# Mutating a nanobody against a Streptomyces SsgA family regulator

A leucine on a loop of the target, a Streptomyces SsgA family regulator of sporulation and cell division, lay cradled between the nanobody's framework and its binding loops (CDRs). All structures and binding outcomes described here came from computation, not measurement.

Target sequence: MPITLEQATGARLLTADEQELAVPATLRYTSADPQSVHFVFPPWISLDGEEVTWRFARVLLEQGMQTPAVLGNVHVRPYGPSRTVVELRAEEGVAAVTFATSVLRRFLVSSLRVGD

Starting nanobody: QVQLQESGGGLVQAGGSLRLSCAASGSTSNILSIGWYRQAPGKEREFVATIIFAVRKKYADSVKGRFTISRDNAKNTVYLQMNSLKPEDTAVYYCAVATFDEGEPYTSRRYWGQGTQVTVSS

Folding the sequences together gives this model.
């Protein structure tokens, strides 16, 4: 039976006007997809009414919390002394969201107990 | 407060193309997603396409492969390129945005344009 870990957290979206916007997020990990993490944002953000999910490699998050790391269109790096930024890059622009590094660390530690 | 102005609608024969534009003005820094809905006579308004967080594009199944959403970030303008139009695409097309109020992270607001008519004749 797949086991799913979820951790609610507050995130901050970095907007084009150099502002930060508080956005709720859920950090999700499942034993059915052990090599990835899912950063999930509420359905009310999307016009189609569906959850907005950023799925990317767990190792990218682990590495990016220490030193800048890139895989495909996902960039992860430290953002000041206490936060980590995750960026998705596309033709139309960049979405960048920061998280408390301590929350990400706790999430990743907990995910080791769920996955193989 | 966000104001939306659509343009580019009109009458076109089946198989033809149109490009809709939506210009957003006002308080645009808190826009989380922008896109298009449409409403045919006697039907409910339905989702067509969206750009989320400036990076993720999604489309309704009925328009995939025929419609393309794009954005000009410098002008806060979003486009819907509609190719291979069919009579069933006839509708009023509405630009829509989802915004996020500062200090209320669990709610969003939707703003709608006035709509632009697209009529596809057979």

That leucine, target Leu47, touched binder Tyr37, Phe47, Thr50, Ala96 and Arg110. Nearby, CDR2 covered hydrophobic strand residues, and CDR3 met the target's helical Trp44. Each design was made from, and compared with, the best one so far, called the reference.

## T50A and V55F

Pairing T50A with V55F in CDR2 greatly underperformed the starting nanobody in silico. Thr50 had touched target Leu47, and Val55 had rested against target Leu88, Ala90, Val94 and Ala95. No reliable pose emerged, so lost packing could not be distinguished from crowding.

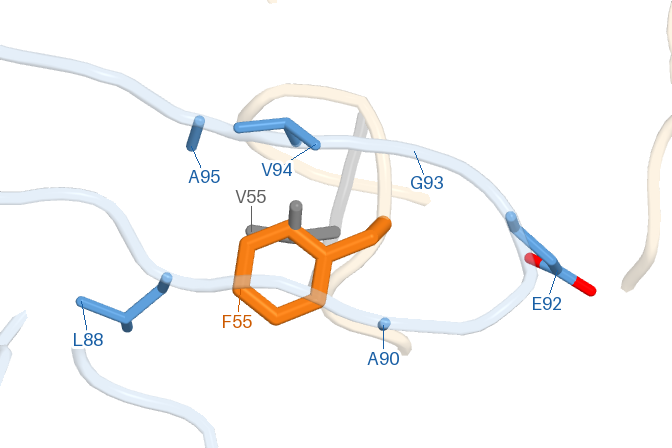
V55F, with the old side chain gray, the new one orange, and target residues including Leu88, Ala90 and Val94 blue. Only one of the repeated predictions is pictured each time, with dashes for its possible hydrogen bonds; the text follows the consensus of the predictions, so the two can differ.

## A54Y

The CDR2 mutant A54Y was predicted to bind far more weakly. Ala54 had only grazed target Glu92 and Gly93. The new complex could not be modelled with confidence; perhaps there was no room for a ring.

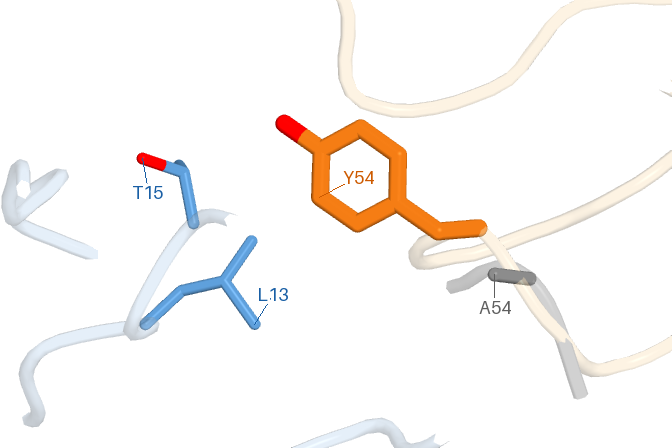
A54Y beside target Leu13 and Thr15.

## R110A

R110A, in CDR3, underperformed in silico. Arginine had hydrogen-bonded to the target's Ser46 backbone and lain against Leu47, whereas alanine made no lasting contact. Gains elsewhere, including a salt bridge from binder Lys58 to target Glu50, apparently did not compensate.

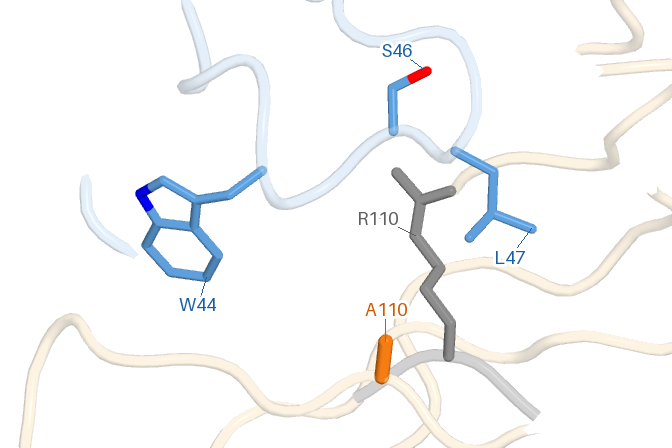
R110A with target Trp44, Ser46 and Leu47.

## F100Y and R110A

Together, F100Y and R110A roughly matched the reference in silico and were not kept. In CDR3, Phe100 had touched target Leu21, Ala22, Val23 and Trp44; Tyr100 touched Ala22, Pro24 and Trp44. Ala110 again lost arginine's contacts, so the tyrosine probably offset that cost.

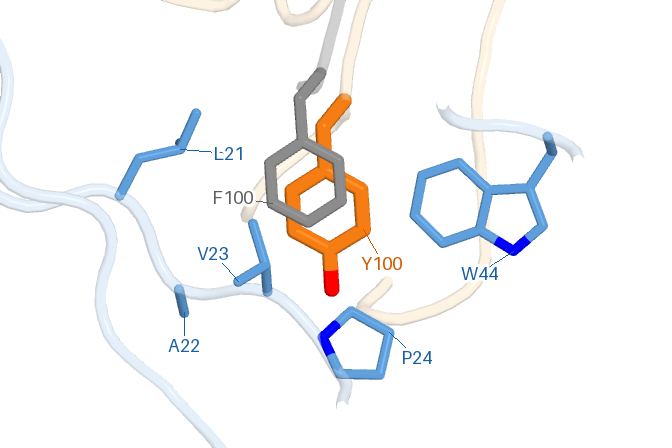
F100Y with target Leu21 through Pro24 and Trp44.

## F53L and A54G

Predicted binding weakened with F53L and A54G. Phe53 had nestled among target Leu13, Phe41, Ile45 and Trp54, but leucine lost the aromatic partners. Gly54, like alanine, merely brushed target Glu92 and Gly93. Lost ring packing seemed the likelier cause, though neither mutation was tried alone.

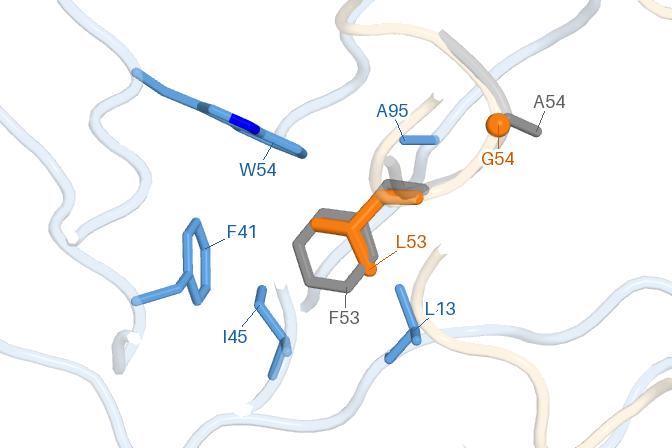
F53L and A54G near target Leu13, Phe41, Ile45 and Trp54.

## P105S and T107V

The CDR3 pair P105S and T107V underperformed in silico. Neither proline nor serine engaged the target steadily, and valine lost threonine's faint contact with target Trp44. The pose shifted, and binder Asn73 lost its hydrogen bond to the target's Glu92 backbone, suggesting an indirect effect through loop shape.

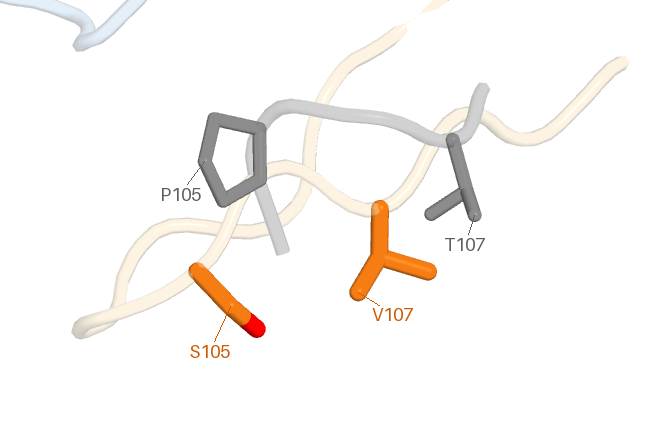
P105S and T107V, with the old binder laid onto the new pose.

## F53Y

With F53Y, the nanobody was predicted to bind more weakly. Its placement was uncertain, but phenylalanine's hydrophobic surroundings suggested a reason: burying a hydroxyl is costly without a hydrogen-bond partner.

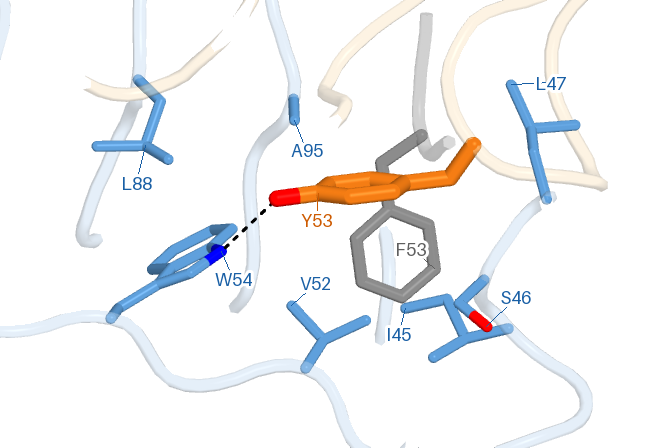
F53Y among target Ile45, Val52, Trp54 and Leu88.

## S33D and A96L

Combining S33D in CDR1 with A96L in CDR3 gave much weaker predicted binding. Ser33 had hydrogen-bonded to the target's Ile45 backbone, and Ala96 had touched target Leu47. Buried charge or added bulk could have been responsible, but there was no dependable pose to inspect.

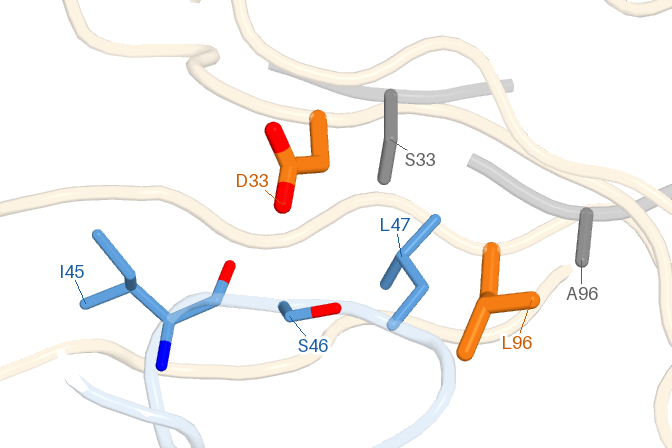
S33D and A96L beside target Ile45, Ser46 and Leu47.

## F100Y

On its own, F100Y far outperformed the starting nanobody in silico and became the reference. Tyrosine stayed against target Leu21 and Ala22, gave up Val23 and Trp44, and hydrogen-bonded to the Ala22 backbone. This strand probably suited a ring with a polar tip. Elsewhere, binder Ser29 and Ser33 gained hydrogen bonds to target Asp17 and the Leu47 backbone, respectively, and binder Arg71 met target Glu92.

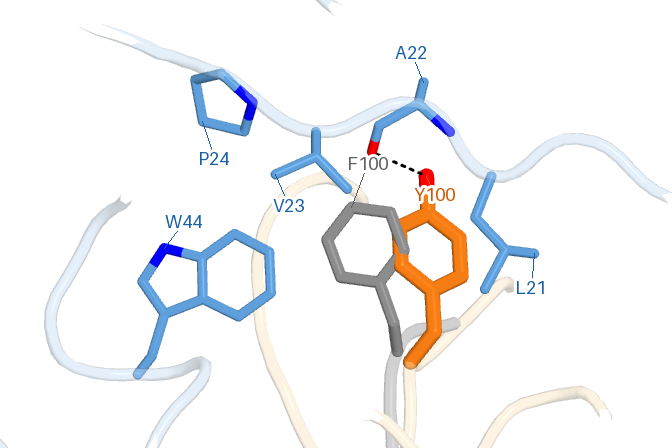
F100Y near target Leu21, Ala22, Val23 and Trp44.

## T50S

T50S was predicted to bind much more weakly than the new reference. Serine still touched target Leu47, but the hydrogen bonds just gained by binder Ser29 and Ser33 disappeared. Threonine's methyl may have helped seat the target loop, although the local contacts did not explain so large an effect.

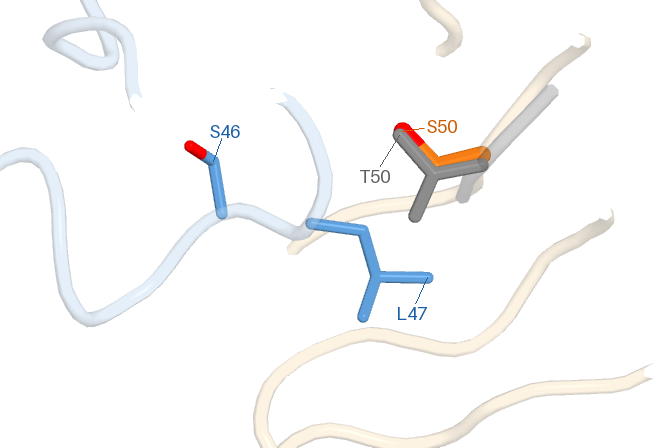
T50S beside target Ser46 and Leu47.

## F53I and Y100M

A design carrying F53I and Y100M underperformed by a wide margin in silico. Ile53 kept target Leu13, Phe41 and Ile45 but lost Trp54. Met100 lay against target Leu21, Val23 and Trp44, without tyrosine's hydrogen bond to Ala22. Removing either ring could have contributed.

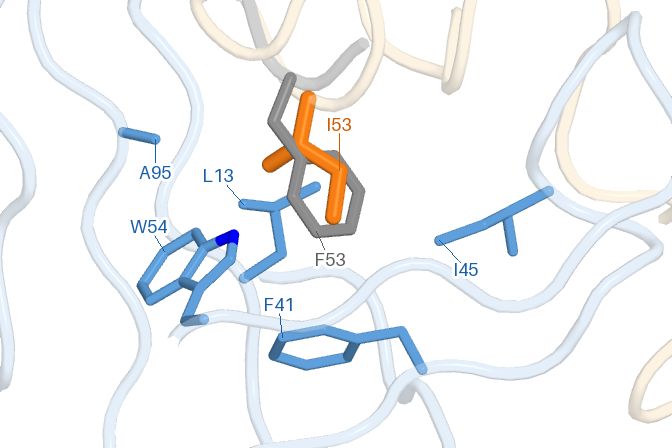
F53I among target Leu13, Phe41, Ile45 and Trp54.

## R56T

The CDR2 mutation R56T tightened predicted binding and joined F100Y in the reference. Arginine had hydrogen-bonded to the backbone of target Thr53; threonine bonded to target Trp54 instead. A short, branched side chain may have given up less freedom in making its bond.

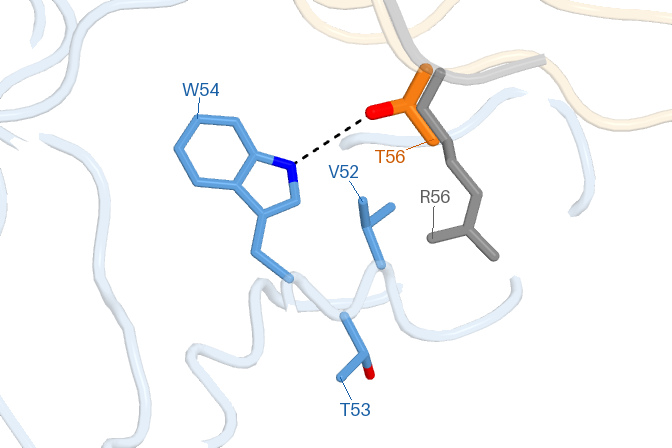
R56T with target Val52, Thr53 and Trp54.

## V55L

V55L underperformed the updated reference in silico. Like valine, leucine touched target Leu88, Ala90 and Ala95, but it exchanged Gly93 and Val94 for Arg89. Binder Arg71 also lost its packing against target Glu92. This patch seemed to prefer a compact side chain, consistent with the earlier design containing V55F.

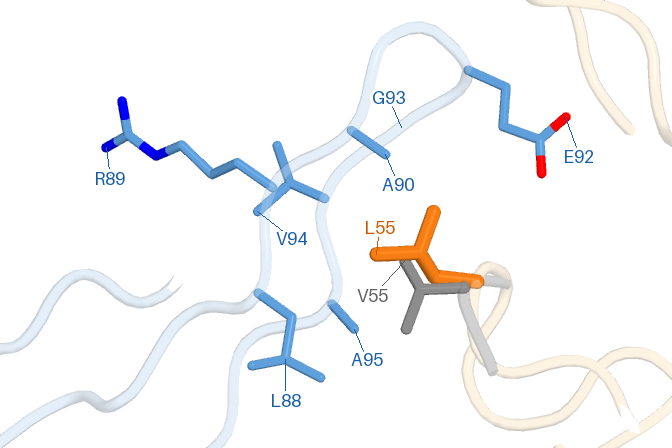
V55L against target Leu88, Arg89, Ala90, Val94 and Ala95.

## A98L

A98L, in CDR3, left predicted binding about unchanged, and the reference stood. Alanine had skimmed target Trp44, Ile45 and Leu47, whereas leucine settled against Ile45, Ser46 and Leu47. However, binder Arg110 lost its hold on target Ser46 and Leu47, so gain and loss may have cancelled.

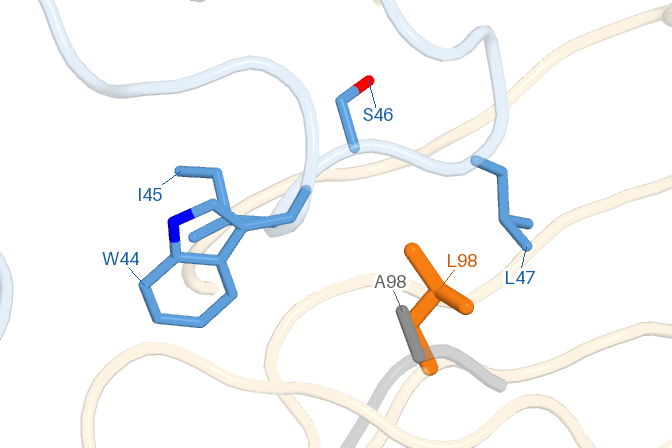
A98L with target Trp44 through Leu47.

## S33N and S108G

Predicted binding was far weaker with S33N and S108G. Asn33 preserved serine's hydrogen bonds to the target backbone at Ile45 and Leu47, and added packing. Gly108, in CDR3, lost serine's packing and hydrogen bond with target Trp44. That loss, or greater flexibility, was a plausible cause, though asparagine could not be excluded.

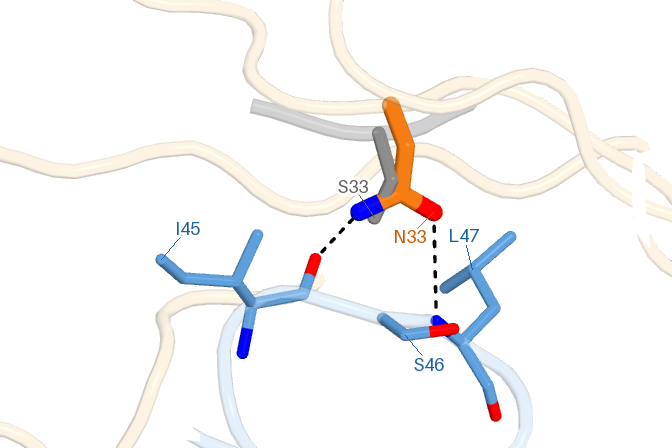
S33N beside target Ile45, Ser46 and Leu47.

## A98V

The A98V design performed about level with the reference in silico and was set aside. Valine reached target Ile45 and Leu47 more fully than alanine, but binder Phe47 lost target Leu47, and binder Arg110 lost its bond to target Ser46. Again, contacts appeared to have been traded.

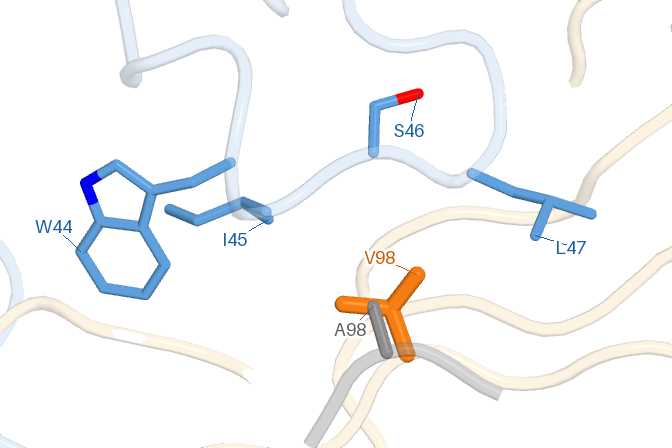
A98V with target Trp44 through Leu47.

## G35W and Y106V

G35W with Y106V underperformed heavily in silico. Gly35, in CDR1, had lain just within reach of target Leu47. Tyr106, in CDR3, had touched target Pro24 and Trp44, hydrogen-bonding to the latter through its own backbone. Without a trustworthy pose, crowding by tryptophan and lost aromatic packing both remained possible.

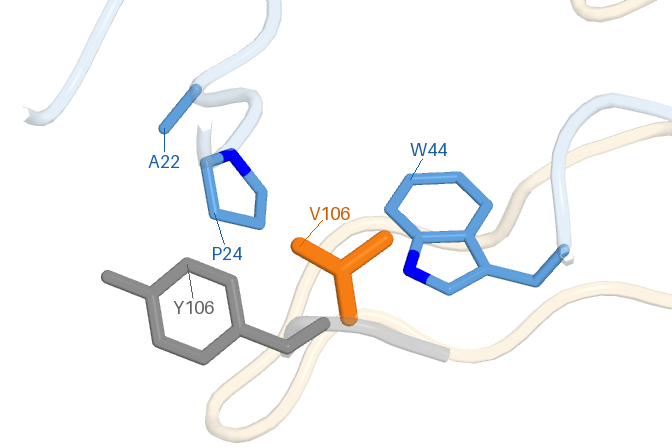
Y106V near target Ala22, Pro24 and Trp44.

## Y100I

The Y100I mutant was predicted to bind more weakly. Isoleucine touched target Leu21 and Trp44 but lacked tyrosine's bond to Ala22, and the hydrogen bonds gained earlier by binder Ser29 and Ser33 vanished. As with phenylalanine and methionine, hydrophobic contact alone seemed a poor substitute.

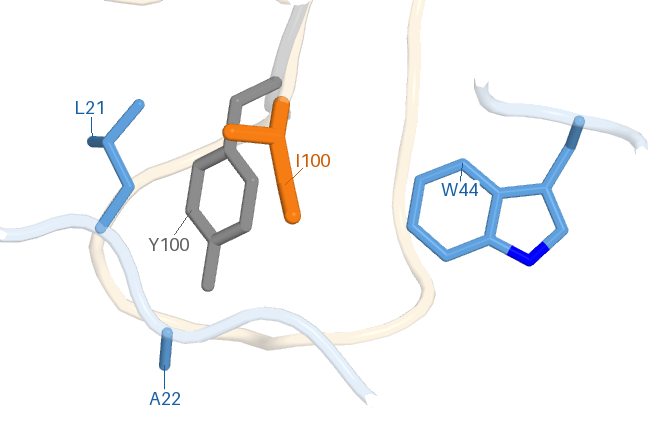
Y100I near target Leu21, Ala22 and Trp44.

## A54G and A98L

A54G combined with A98L outperformed the reference in silico, and both were kept. Gly54 brushed target Glu92 but no longer Gly93, while Leu98 lay against target Ile45, Ser46 and Leu47 as binder Arg110 lost its contacts. Since A98L alone had been neutral, glycine probably made the difference, by itself or in concert with leucine. The contacts did not reveal how.

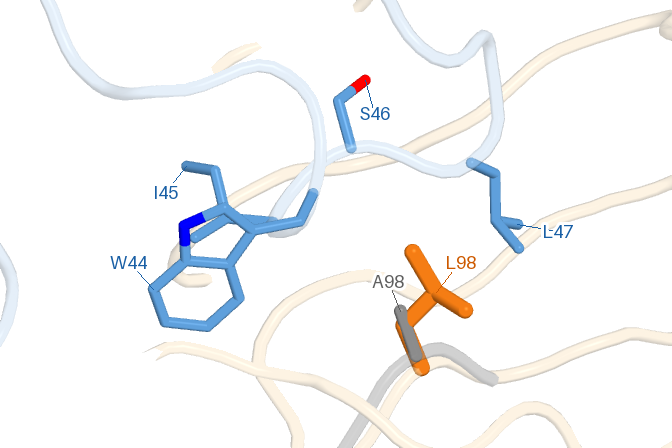
A98L beside target Trp44, Ile45, Ser46 and Leu47.

## The design with A54G, R56T, A98L and F100Y

This combination was the best overall. It was predicted to bind far more tightly than the starting nanobody, with a confidently modelled interface.

Final sequence: QVQLQESGGGLVQAGGSLRLSCAASGSTSNILSIGWYRQAPGKEREFVATIIFGVTKKYADSVKGRFTISRDNAKNTVYLQMNSLKPEDTAVYYCAVLTYDEGEPYTSRRYWGQGTQVTVSS

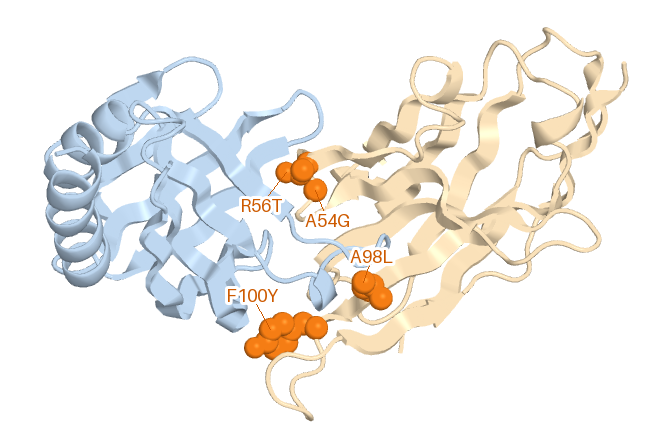
The whole final complex, with the target pale blue, the binder pale orange and the side chains changed from the start as orange spheres.

## What this target wanted from a binder

The predictions favored a close fit around target Leu47, supplied by binder Tyr37, Phe47, Thr50, Ala96 and Leu98, with Ser33 and Tyr37 hydrogen-bonding to the target backbone. In CDR2, they favored a nonpolar aromatic ring at 53, a tiny residue at 54, compact valine at 55 and a short hydrogen-bonding side chain at 56. In CDR3, they favored tyrosine at 100 to reach the target's Ala22 backbone, with binder Tyr106 and Ser108 retained against target Trp44.

Single mutations argued against trimming binder Thr50, adding a hydroxyl at 53, enlarging 54 or 55, making 100 purely hydrophobic, or removing Arg110 with nothing to replace its contacts. Warnings about binder positions 33, 35, 96 and 105 to 108 were less certain, because those changed only in pairs. Extra packing alone did not ensure tighter predicted binding when it cost neighboring residues their contacts.